Side-chain swaps in a nanobody designed against a DUF4367 domain-containing protein

The target is a DUF4367 domain-containing protein, with the sequence: MGEKESYQRSFKITINLNGKDQTIQVSPEETTDGVEYFKCNLEGKNITQIRREEDGTWEQIWGELDNKTVEEIGEAITATL

The starting nanobody, numbered sequentially rather than by an antibody scheme, is: DVQLVESGGGLVQPGGSLRLSCAASGFTFSSYTMGWFRQAPGKEREFIGAITVIRGRTFYAVSVKGRFTISRDNSKNTLYLQMNSLRPEDTAVYYCAASGFFSETESDYVYWGQGTLVTVSS

The predicted pose of the binder on its target:
Amino acid sequence: MGEKESYQRSFKITINLNGKDQTIQVSPEETTDGVEYFKCNLEGKNITQIRREEDGTWEQIWGELDNKTVEEIGEAITATL
Amino acid sequence: DVQLVESGGGLVQPGGSLRLSCAASGFTFSSYTMGWFRQAPGKEREFIGAITVIRGRTFYAVSVKGRFTISRDNSKNTLYLQMNSLRPEDTAVYYCAASGFFSETESDYVYWGQGTLVTVSS
Repeated sequence: MGEKESYQRSFKITINLNGKDQTIQVSPEETTDGVEYFKCNLEGKNITQIRREEDGTWEQIWGELDNKTVEEIGEAITATL
Repeated sequence: DVQLVESGGGLVQPGGSLRLSCAASGFTFSSYTMGWFRQAPGKEREFIGAITVIRGRTFYAVSVKGRFTISRDNSKNTLYLQMNSLRPEDTAVYYCAASGFFSETESDYVYWGQGTLVTVSS
């Protein structure tokens, strides 16, 4: 069995990107000091890494997505968890 | 040719401070996540912290959080590590490294410096 099964499981969300519904694979991750973030892949490519701030907003820690798209992904993650 | 060159290491007493620099060339520095790692004698290399591209967000290992500060100057292609309240267990070779995405995992870093030695001893 892989590391993923002894860790948090990844899941899929659907987000409209550039007028197209896209399936994004989301992998929950945790920093060594306990900060949760989410690695988001589109078609096997890491497109963003985001985290939820204490005030409930979403921050992109890596990637080139605009703020609106980051919030939409974050809302979809919240709805899935 | 990609180069990362650390400098500023040396001998310092416990409780002291040092500032390390990492001069980068041969790649688009401003587009990379930059990290610091260290390797103490007889130990595996460990993640110390990283600074992201967007907004320069920093993340630190628990062992250094509150004592070490990572910063970058994209106009000078230079990464910095300010080390305060140094302890003997901070004795290590310190490495800077570059990754395309944020990671605490050594194998995700594609460019590495040769390291600079920091010795914390009375």

All structures and binding effects described here are predicted by computation, not measured in a laboratory.

The first candidate swaps Val53 to Ala and Gly56 to Asp in the binder's CDR2 loop, where neither original residue is in steady contact with the target. The pair is predicted to leave binding about unchanged. Neither new residue engages the target either, which may explain the result, and the starting design remains the running best.

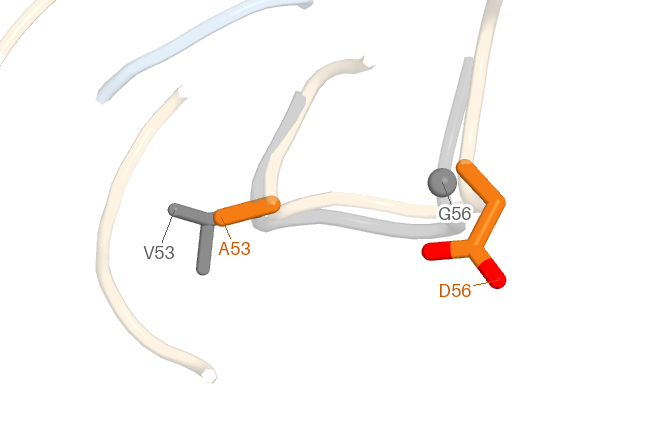
Val53 to Ala and Gly56 to Asp, with old side chains in gray and new ones in orange; target residues, blue in close-ups, are too distant to appear. Only one of the repeated predictions is pictured each time, with dashes for its possible hydrogen bonds; the discussion ignores those that don't recur across predictions.

The next candidate combines Val53 to Ala with Ile54 to Arg, replacing a CDR2 isoleucine that rests against target Gln60. The combination is predicted to strengthen binding and becomes the running best. Arg54 forms a salt bridge with target Glu64, while Ala53 only grazes target Trp62. Binder Thr52 gains a hydrogen bond to the backbone of target Ile61, binder Arg55 settles against target Gln60, and binder Arg57 loses its salt bridge to target Glu53. The new charge pair is a plausible source of the gain, although the two swaps are not separated here.

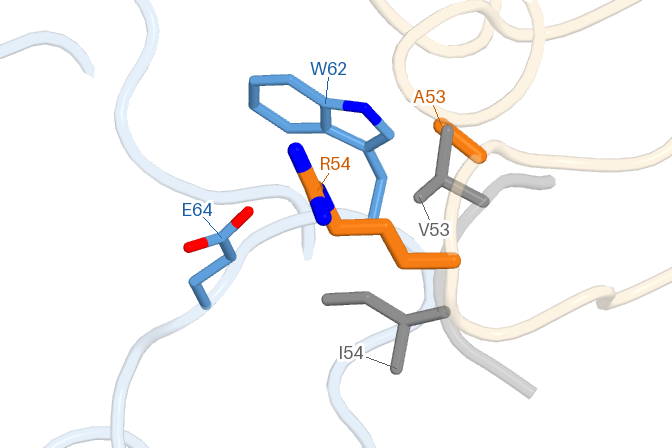
Ile54 to Arg and Val53 to Ala beside target Trp62 and Glu64, with the old binder laid onto the new pose.

Binder Arg55 to Lys changes the side chain that now lies against target Gln60. The swap is computed to be unfavorable and is dropped. Lys55 makes only glancing contact with target Glu59, and binder Thr52 loses its hydrogen bond, although binder Arg57 regains target Glu53 and the backbone of binder Tyr60 bonds to target Thr32. Since lysine keeps the positive charge, arginine's longer reach and flat guanidinium group probably matter.

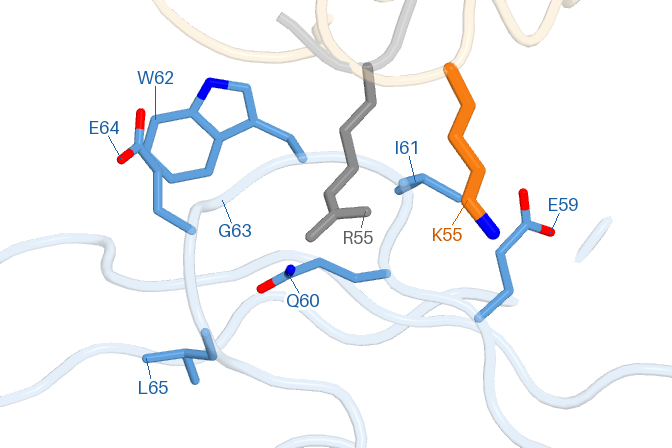
Arg55 to Lys beside the target segment from Glu59 to Leu65.

In CDR3, Gly100 to Lys adds a side chain to a binder residue whose backbone hydrogen-bonds to target Trp62. The calculation disfavors this candidate, so glycine stays. Lys100 keeps the same bond, and the contacts do not explain the loss.

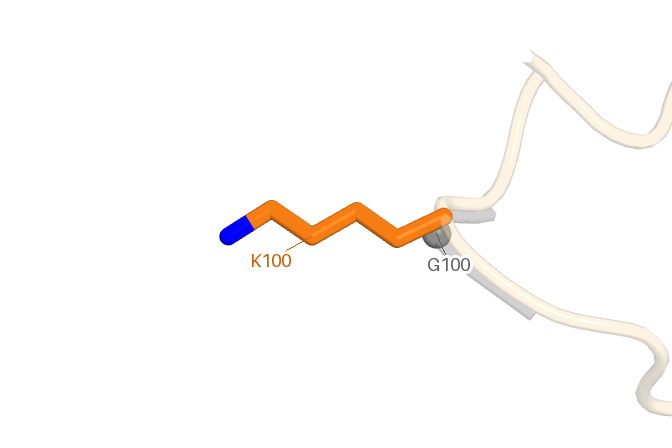
Gly100 to Lys, with no target residue close enough to be drawn.

Thr52 to Ser and Glu104 to Leu are made together. Binder Thr52 bonds to the backbone of target Ile61, while Glu104 in CDR3 lies against target Thr31 and Thr32 and bonds to the latter's backbone. The pair is predicted to weaken binding greatly and is discarded. No reliable bound pose emerges. Leucine's side chain cannot make glutamate's hydrogen bond, but either swap could be responsible.

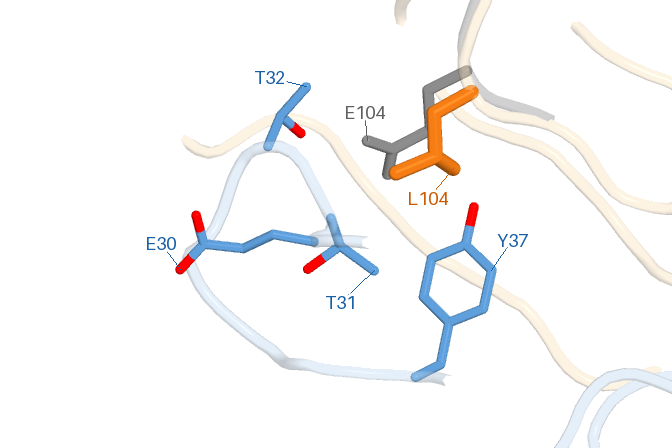
Glu104 to Leu, laid onto the earlier pose, near target Glu30, Thr31, Thr32 and Tyr37.

Binder Arg55 to Gly removes the side chain that contacts target Gln60. This swap is predicted to be highly damaging and is not kept. The binder can no longer be placed with confidence, perhaps because glycine both gives up contact surface and makes CDR2 more flexible.

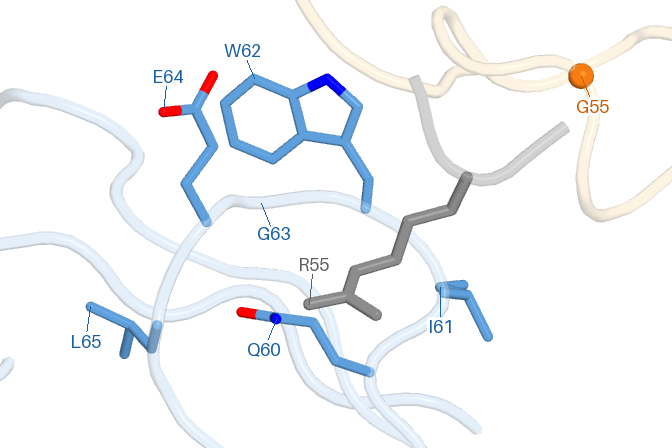
Arg55 to Gly, laid onto the earlier pose, beside target Gln60 through Leu65.

Binder Glu104 to His alters only the residue that meets target Thr31 and Thr32. It is computed to be strongly unfavorable, leaving the running best unchanged. There is no dependable pose to inspect, but a largely neutral ring is probably a poor substitute for a flexible carboxylate that accepts a hydrogen bond from the target backbone.

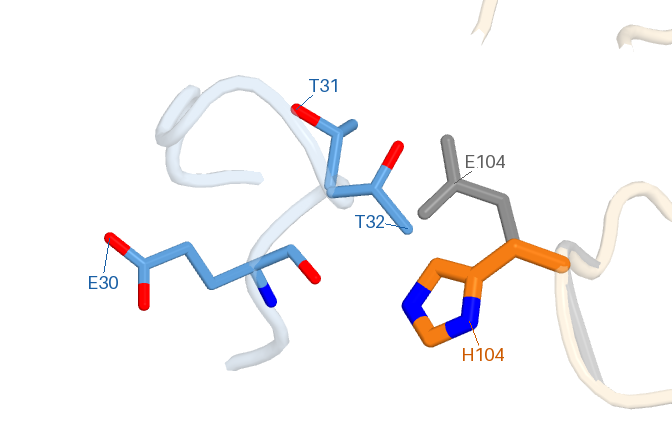
Glu104 to His, laid onto the earlier pose, near target Glu30, Thr31 and Thr32.

Binder Gly56 to Asp returns on its own, at a position still without a steady target partner. It is predicted to be advantageous and joins Ala53 and Arg54 in the running best. Asp56 makes no steady contact either, so direct interactions do not account for the gain. Replacing glycine may restrain the loop, or the acid may offset the neighboring arginines. The first candidate had this swap without Arg54 and showed no benefit, which suggests that context matters.

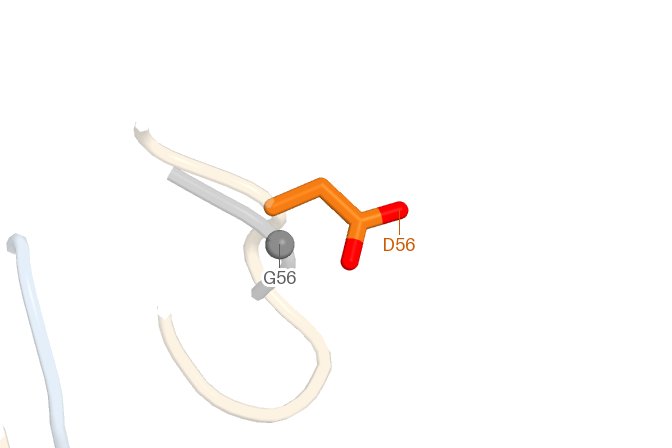
Gly56 to Asp, with no target residue near enough to show.

In the updated running best, binder Arg55 lies against target Gln60 and Ile61 and hydrogen-bonds to the backbone of target Gly63. Swapping Arg55 to Ser is strongly disfavored by the calculation, and arginine stays. Ser55 has no lasting target contact, and binder Arg54 trades its salt bridge with target Glu64 for a bond to the Gly63 backbone. Serine appears too short to span the gap.

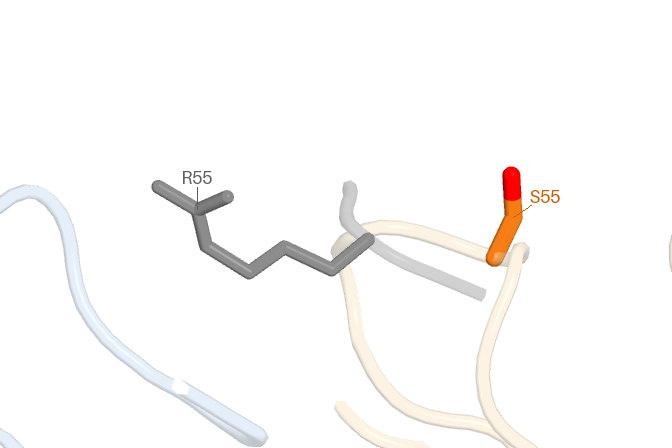
Arg55 to Ser, with the old binder laid onto the new pose and no target residue in drawing range.

Binder Arg55 to Tyr offers an aromatic ring in place of those contacts with target Gln60, Ile61 and Gly63. It is predicted to weaken binding sharply and is set aside. Tyr55 retains only the Gln60 contact, suggesting that bulk alone cannot reproduce arginine's fit along this segment.

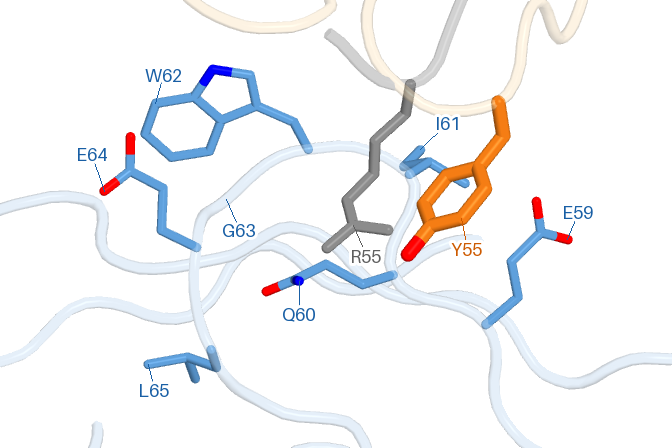
Arg55 to Tyr alongside target Glu59 through Leu65.

Ser31 to Asp changes a binder CDR1 residue that has no steady contact with the target. The swap is computed to be favorable and is carried forward. Asp31 also stays out of steady contact, but binder Arg55 moves its hydrogen bond from the backbone of target Gly63 to that of Gln60, and binder Glu104 adds a bond to target Thr32. The benefit seems indirect, perhaps arising from a small shift in pose or from longer-range electrostatics.

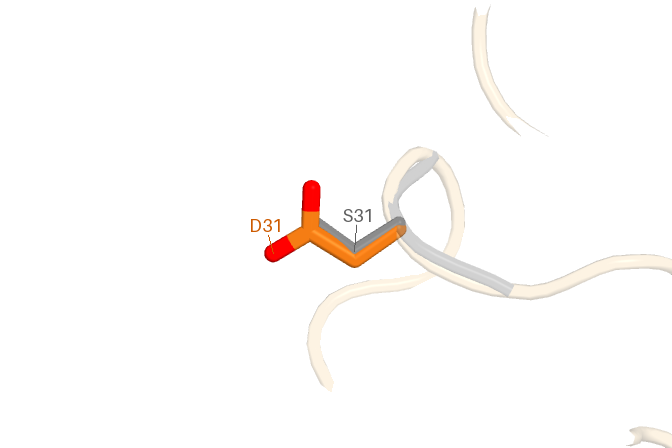
Ser31 to Asp, with no target residue close enough to appear.

Arg57 to His replaces a binder CDR2 residue that touches target Glu59 and Ile61 and forms a salt bridge with the former, while sitting near the like-charged target Arg51. The swap is predicted to be tolerated, with no clear gain, so the running best stands. His57 touches the same residues and hydrogen-bonds to target Glu59 and the Gln60 backbone. Binder Arg55 shifts its bond back to target Gly63 and leaves target Trp62. New hydrogen bonds and reduced repulsion may compensate for the lost salt bridge.

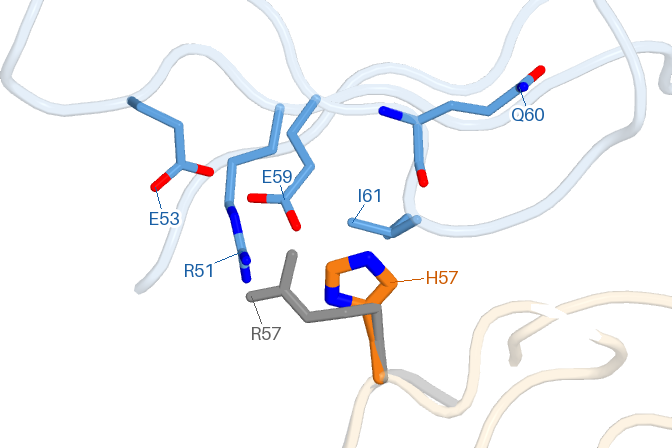
Arg57 to His among target Arg51, Glu53, Glu59, Gln60 and Ile61.

In CDR1, Thr33 to Ile enlarges a binder residue that only brushes target Trp62. The candidate is computed to be highly unfavorable and is dropped. It yields no trustworthy pose, and the slight original contact does not explain so large an effect. Threonine's smaller size or its hydroxyl may help the neighboring loops sit properly.

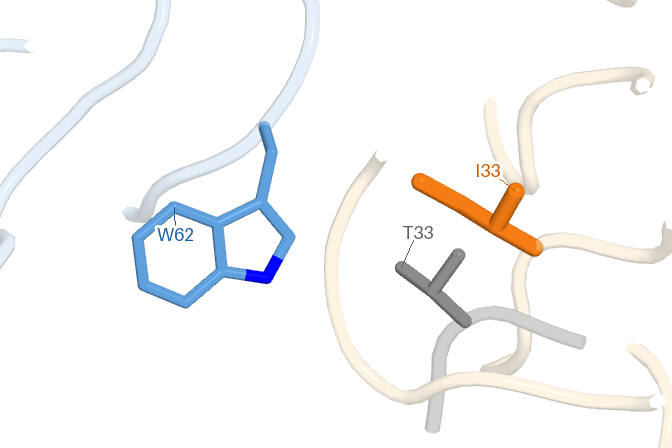
Thr33 to Ile next to target Trp62.

Binder Glu104 to Asp shortens the acid that lies against target Thr31 and Thr32 and hydrogen-bonds to both the backbone and side chain of Thr32. The calculation strongly disfavors it, and glutamate is retained. Asp104 still touches Thr32 but loses the hydrogen bonds and the Thr31 contact. With the charge unchanged, reach is the likely requirement.

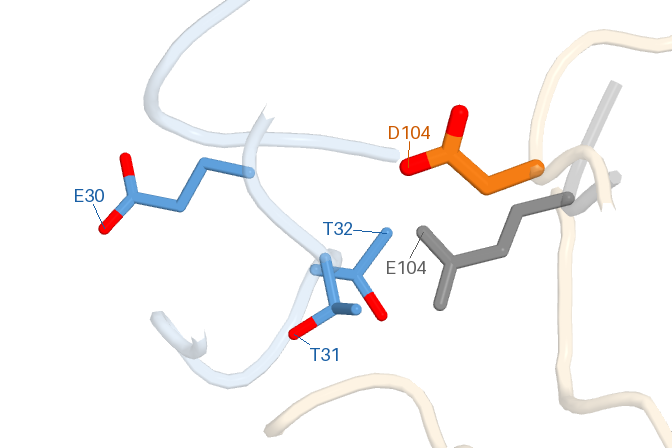
Glu104 to Asp beside target Glu30, Thr31 and Thr32.

Phe59 to Lys exchanges a binder CDR2 ring that rests on target Thr31 and Ile61 for a charged chain. This is predicted to be severely damaging and is not adopted. No bound arrangement is modelled with confidence. Lysine probably covers this largely nonpolar patch poorly, and burying its charge there would be costly.

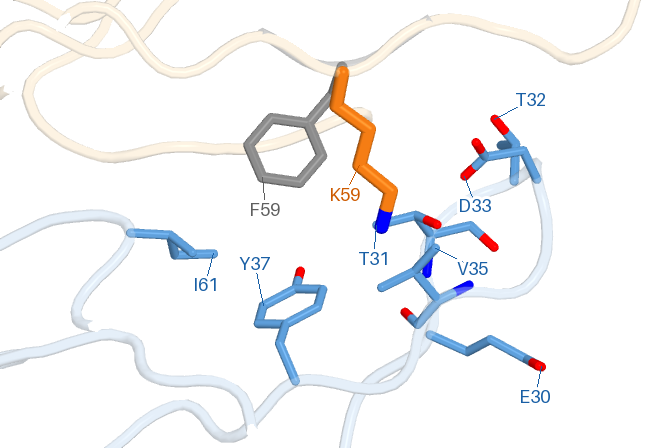
Phe59 to Lys, laid onto the earlier pose, with target residues including Thr31, Val35, Tyr37 and Ile61.

Another candidate pairs Arg55 to Trp with Arg57 to Tyr. Binder Arg55 lies along target Gln60, Ile61 and Trp62 and bonds to the Gln60 backbone, while binder Arg57 contacts target Glu59 and Ile61. The pair is predicted to weaken binding, so both arginines stay. The rings preserve the packing, with Trp55 bonding to the backbone of target Gly63 and Tyr57 to target Glu59. However, the salt bridge to Glu59 is gone, as is the one from binder Arg54 to target Glu64. Those losses may explain the result, though neither swap can be singled out.

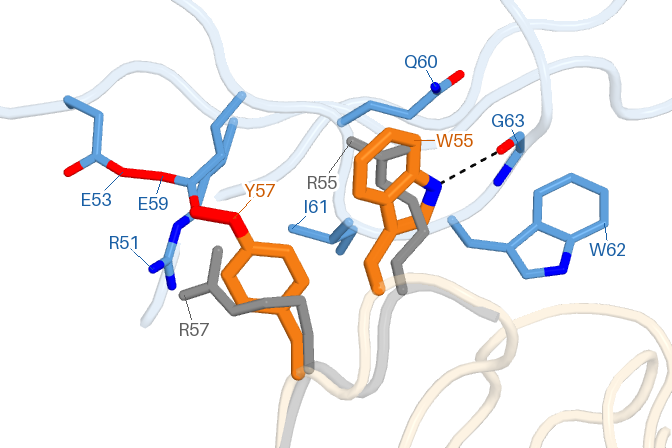
Arg55 to Trp and Arg57 to Tyr near target Arg51, Glu53 and Glu59 through Gly63.

Binder Arg55 to Tyr is tried again, now with Asp31 present and the arginine spanning target Gln60 to Trp62. It is computed to be strongly unfavorable and is rejected. Tyr55 touches and hydrogen-bonds to Gln60, but lacks the bond to its backbone and the contacts with Ile61 and Trp62. Engaging Gln60 alone appears insufficient.

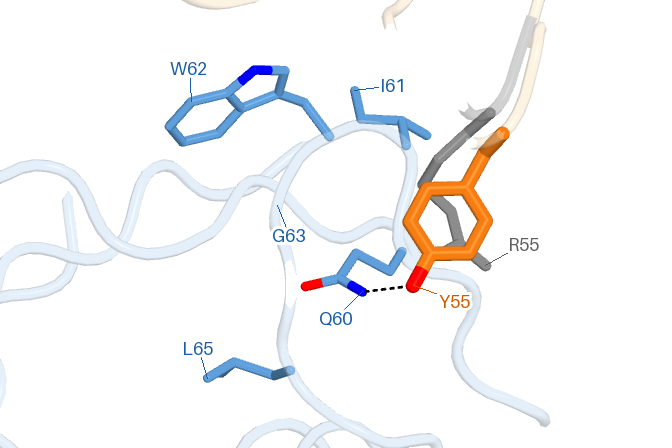
Arg55 to Tyr beside target Gln60, Ile61, Trp62, Gly63 and Leu65.

Thr52 to Pro and Gly100 to Asp change binder residues that hydrogen-bond to target Ile61 and Trp62, respectively. Together they are computed to be roughly neutral, and the running best is kept. Pro52 loses its bond and only skims those two residues, while Asp100 keeps its backbone bond. Binder Phe101 gains contact with target Gln49, binder Phe102 meets target Ile61, and binder Arg55 bonds to the backbone of target Gly63, but binder Arg55 and Arg57 both lose some packing. These changes may cancel out.

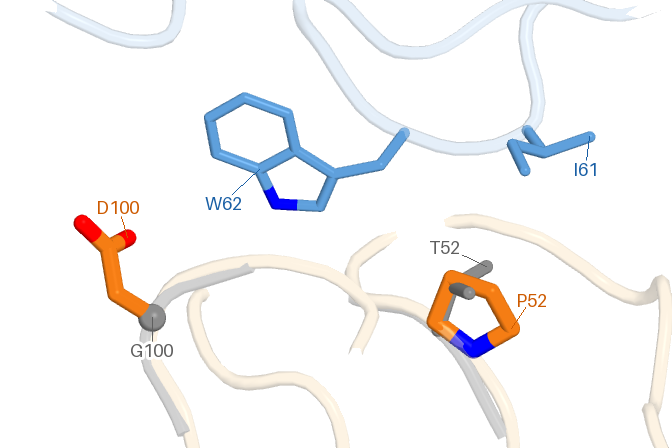
Thr52 to Pro and Gly100 to Asp with target Ile61 and Trp62.

Phe102 to Val replaces a binder CDR3 residue whose ring sits against target Thr31 and Tyr37 and whose backbone bonds to target Gln49. The swap is predicted to weaken binding greatly, and phenylalanine remains. No convincing pose is found. The short, branched valine probably cannot fill the space that the ring occupies against Tyr37.

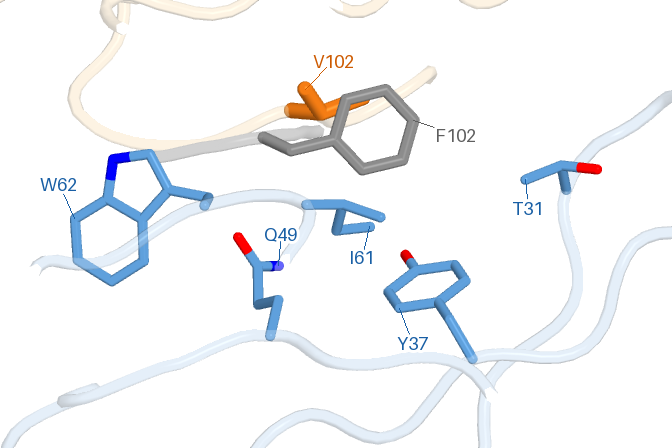
Phe102 to Val, laid onto the earlier pose, among target Thr31, Tyr37, Gln49, Ile61 and Trp62.

The best design overall carries Ser31 to Asp, Val53 to Ala, Ile54 to Arg and Gly56 to Asp. The calculation strongly favors it over the starting nanobody, and its interface is modelled with moderate confidence.

Its sequence is: DVQLVESGGGLVQPGGSLRLSCAASGFTFSDYTMGWFRQAPGKEREFIGAITARRDRTFYAVSVKGRFTISRDNSKNTLYLQMNSLRPEDTAVYYCAASGFFSETESDYVYWGQGTLVTVSS

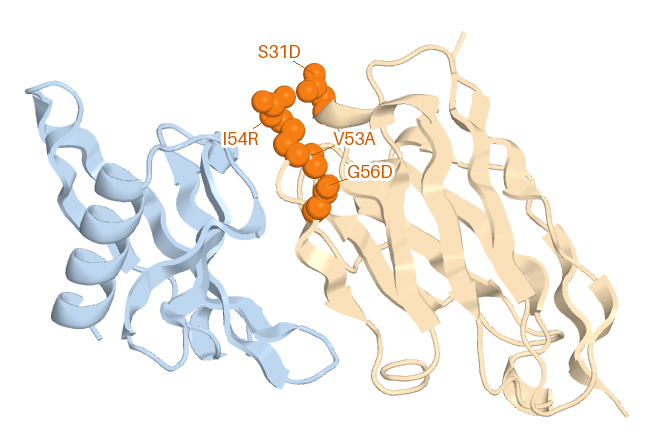
The final complex, with the target in pale blue, the binder in pale orange and side chains that differ from the start as orange spheres.

Against this target, the predictions favor a CDR2 that follows the segment from target Glu59 to Glu64 with long, hydrogen-bonding side chains. Binder Arg54 pairs with target Glu64, and binder Arg55, preferred over every replacement tried, combines packing with a bond to the target backbone. Binder position 57, facing target Glu59, accepts arginine or histidine. They also favor aromatic rings at binder positions 59 and 102, covering target Thr31, Ile61 and Tyr37, and the full length of glutamate at position 104 to reach target Thr32. Binder Phe101 on target Trp62, and framework Val62 and Lys65 at target Asp33, also form part of the interface but are untested.

Outside the direct contacts, the predictions favor aspartate at binder positions 31 and 56 once Arg54 is present. They disfavor lysine at positions 59 and 100, isoleucine at 33 and valine at 102. Even swaps that preserve charge, Arg55 to Lys and Glu104 to Asp, are predicted to weaken binding, so side-chain length and shape appear to matter alongside charge.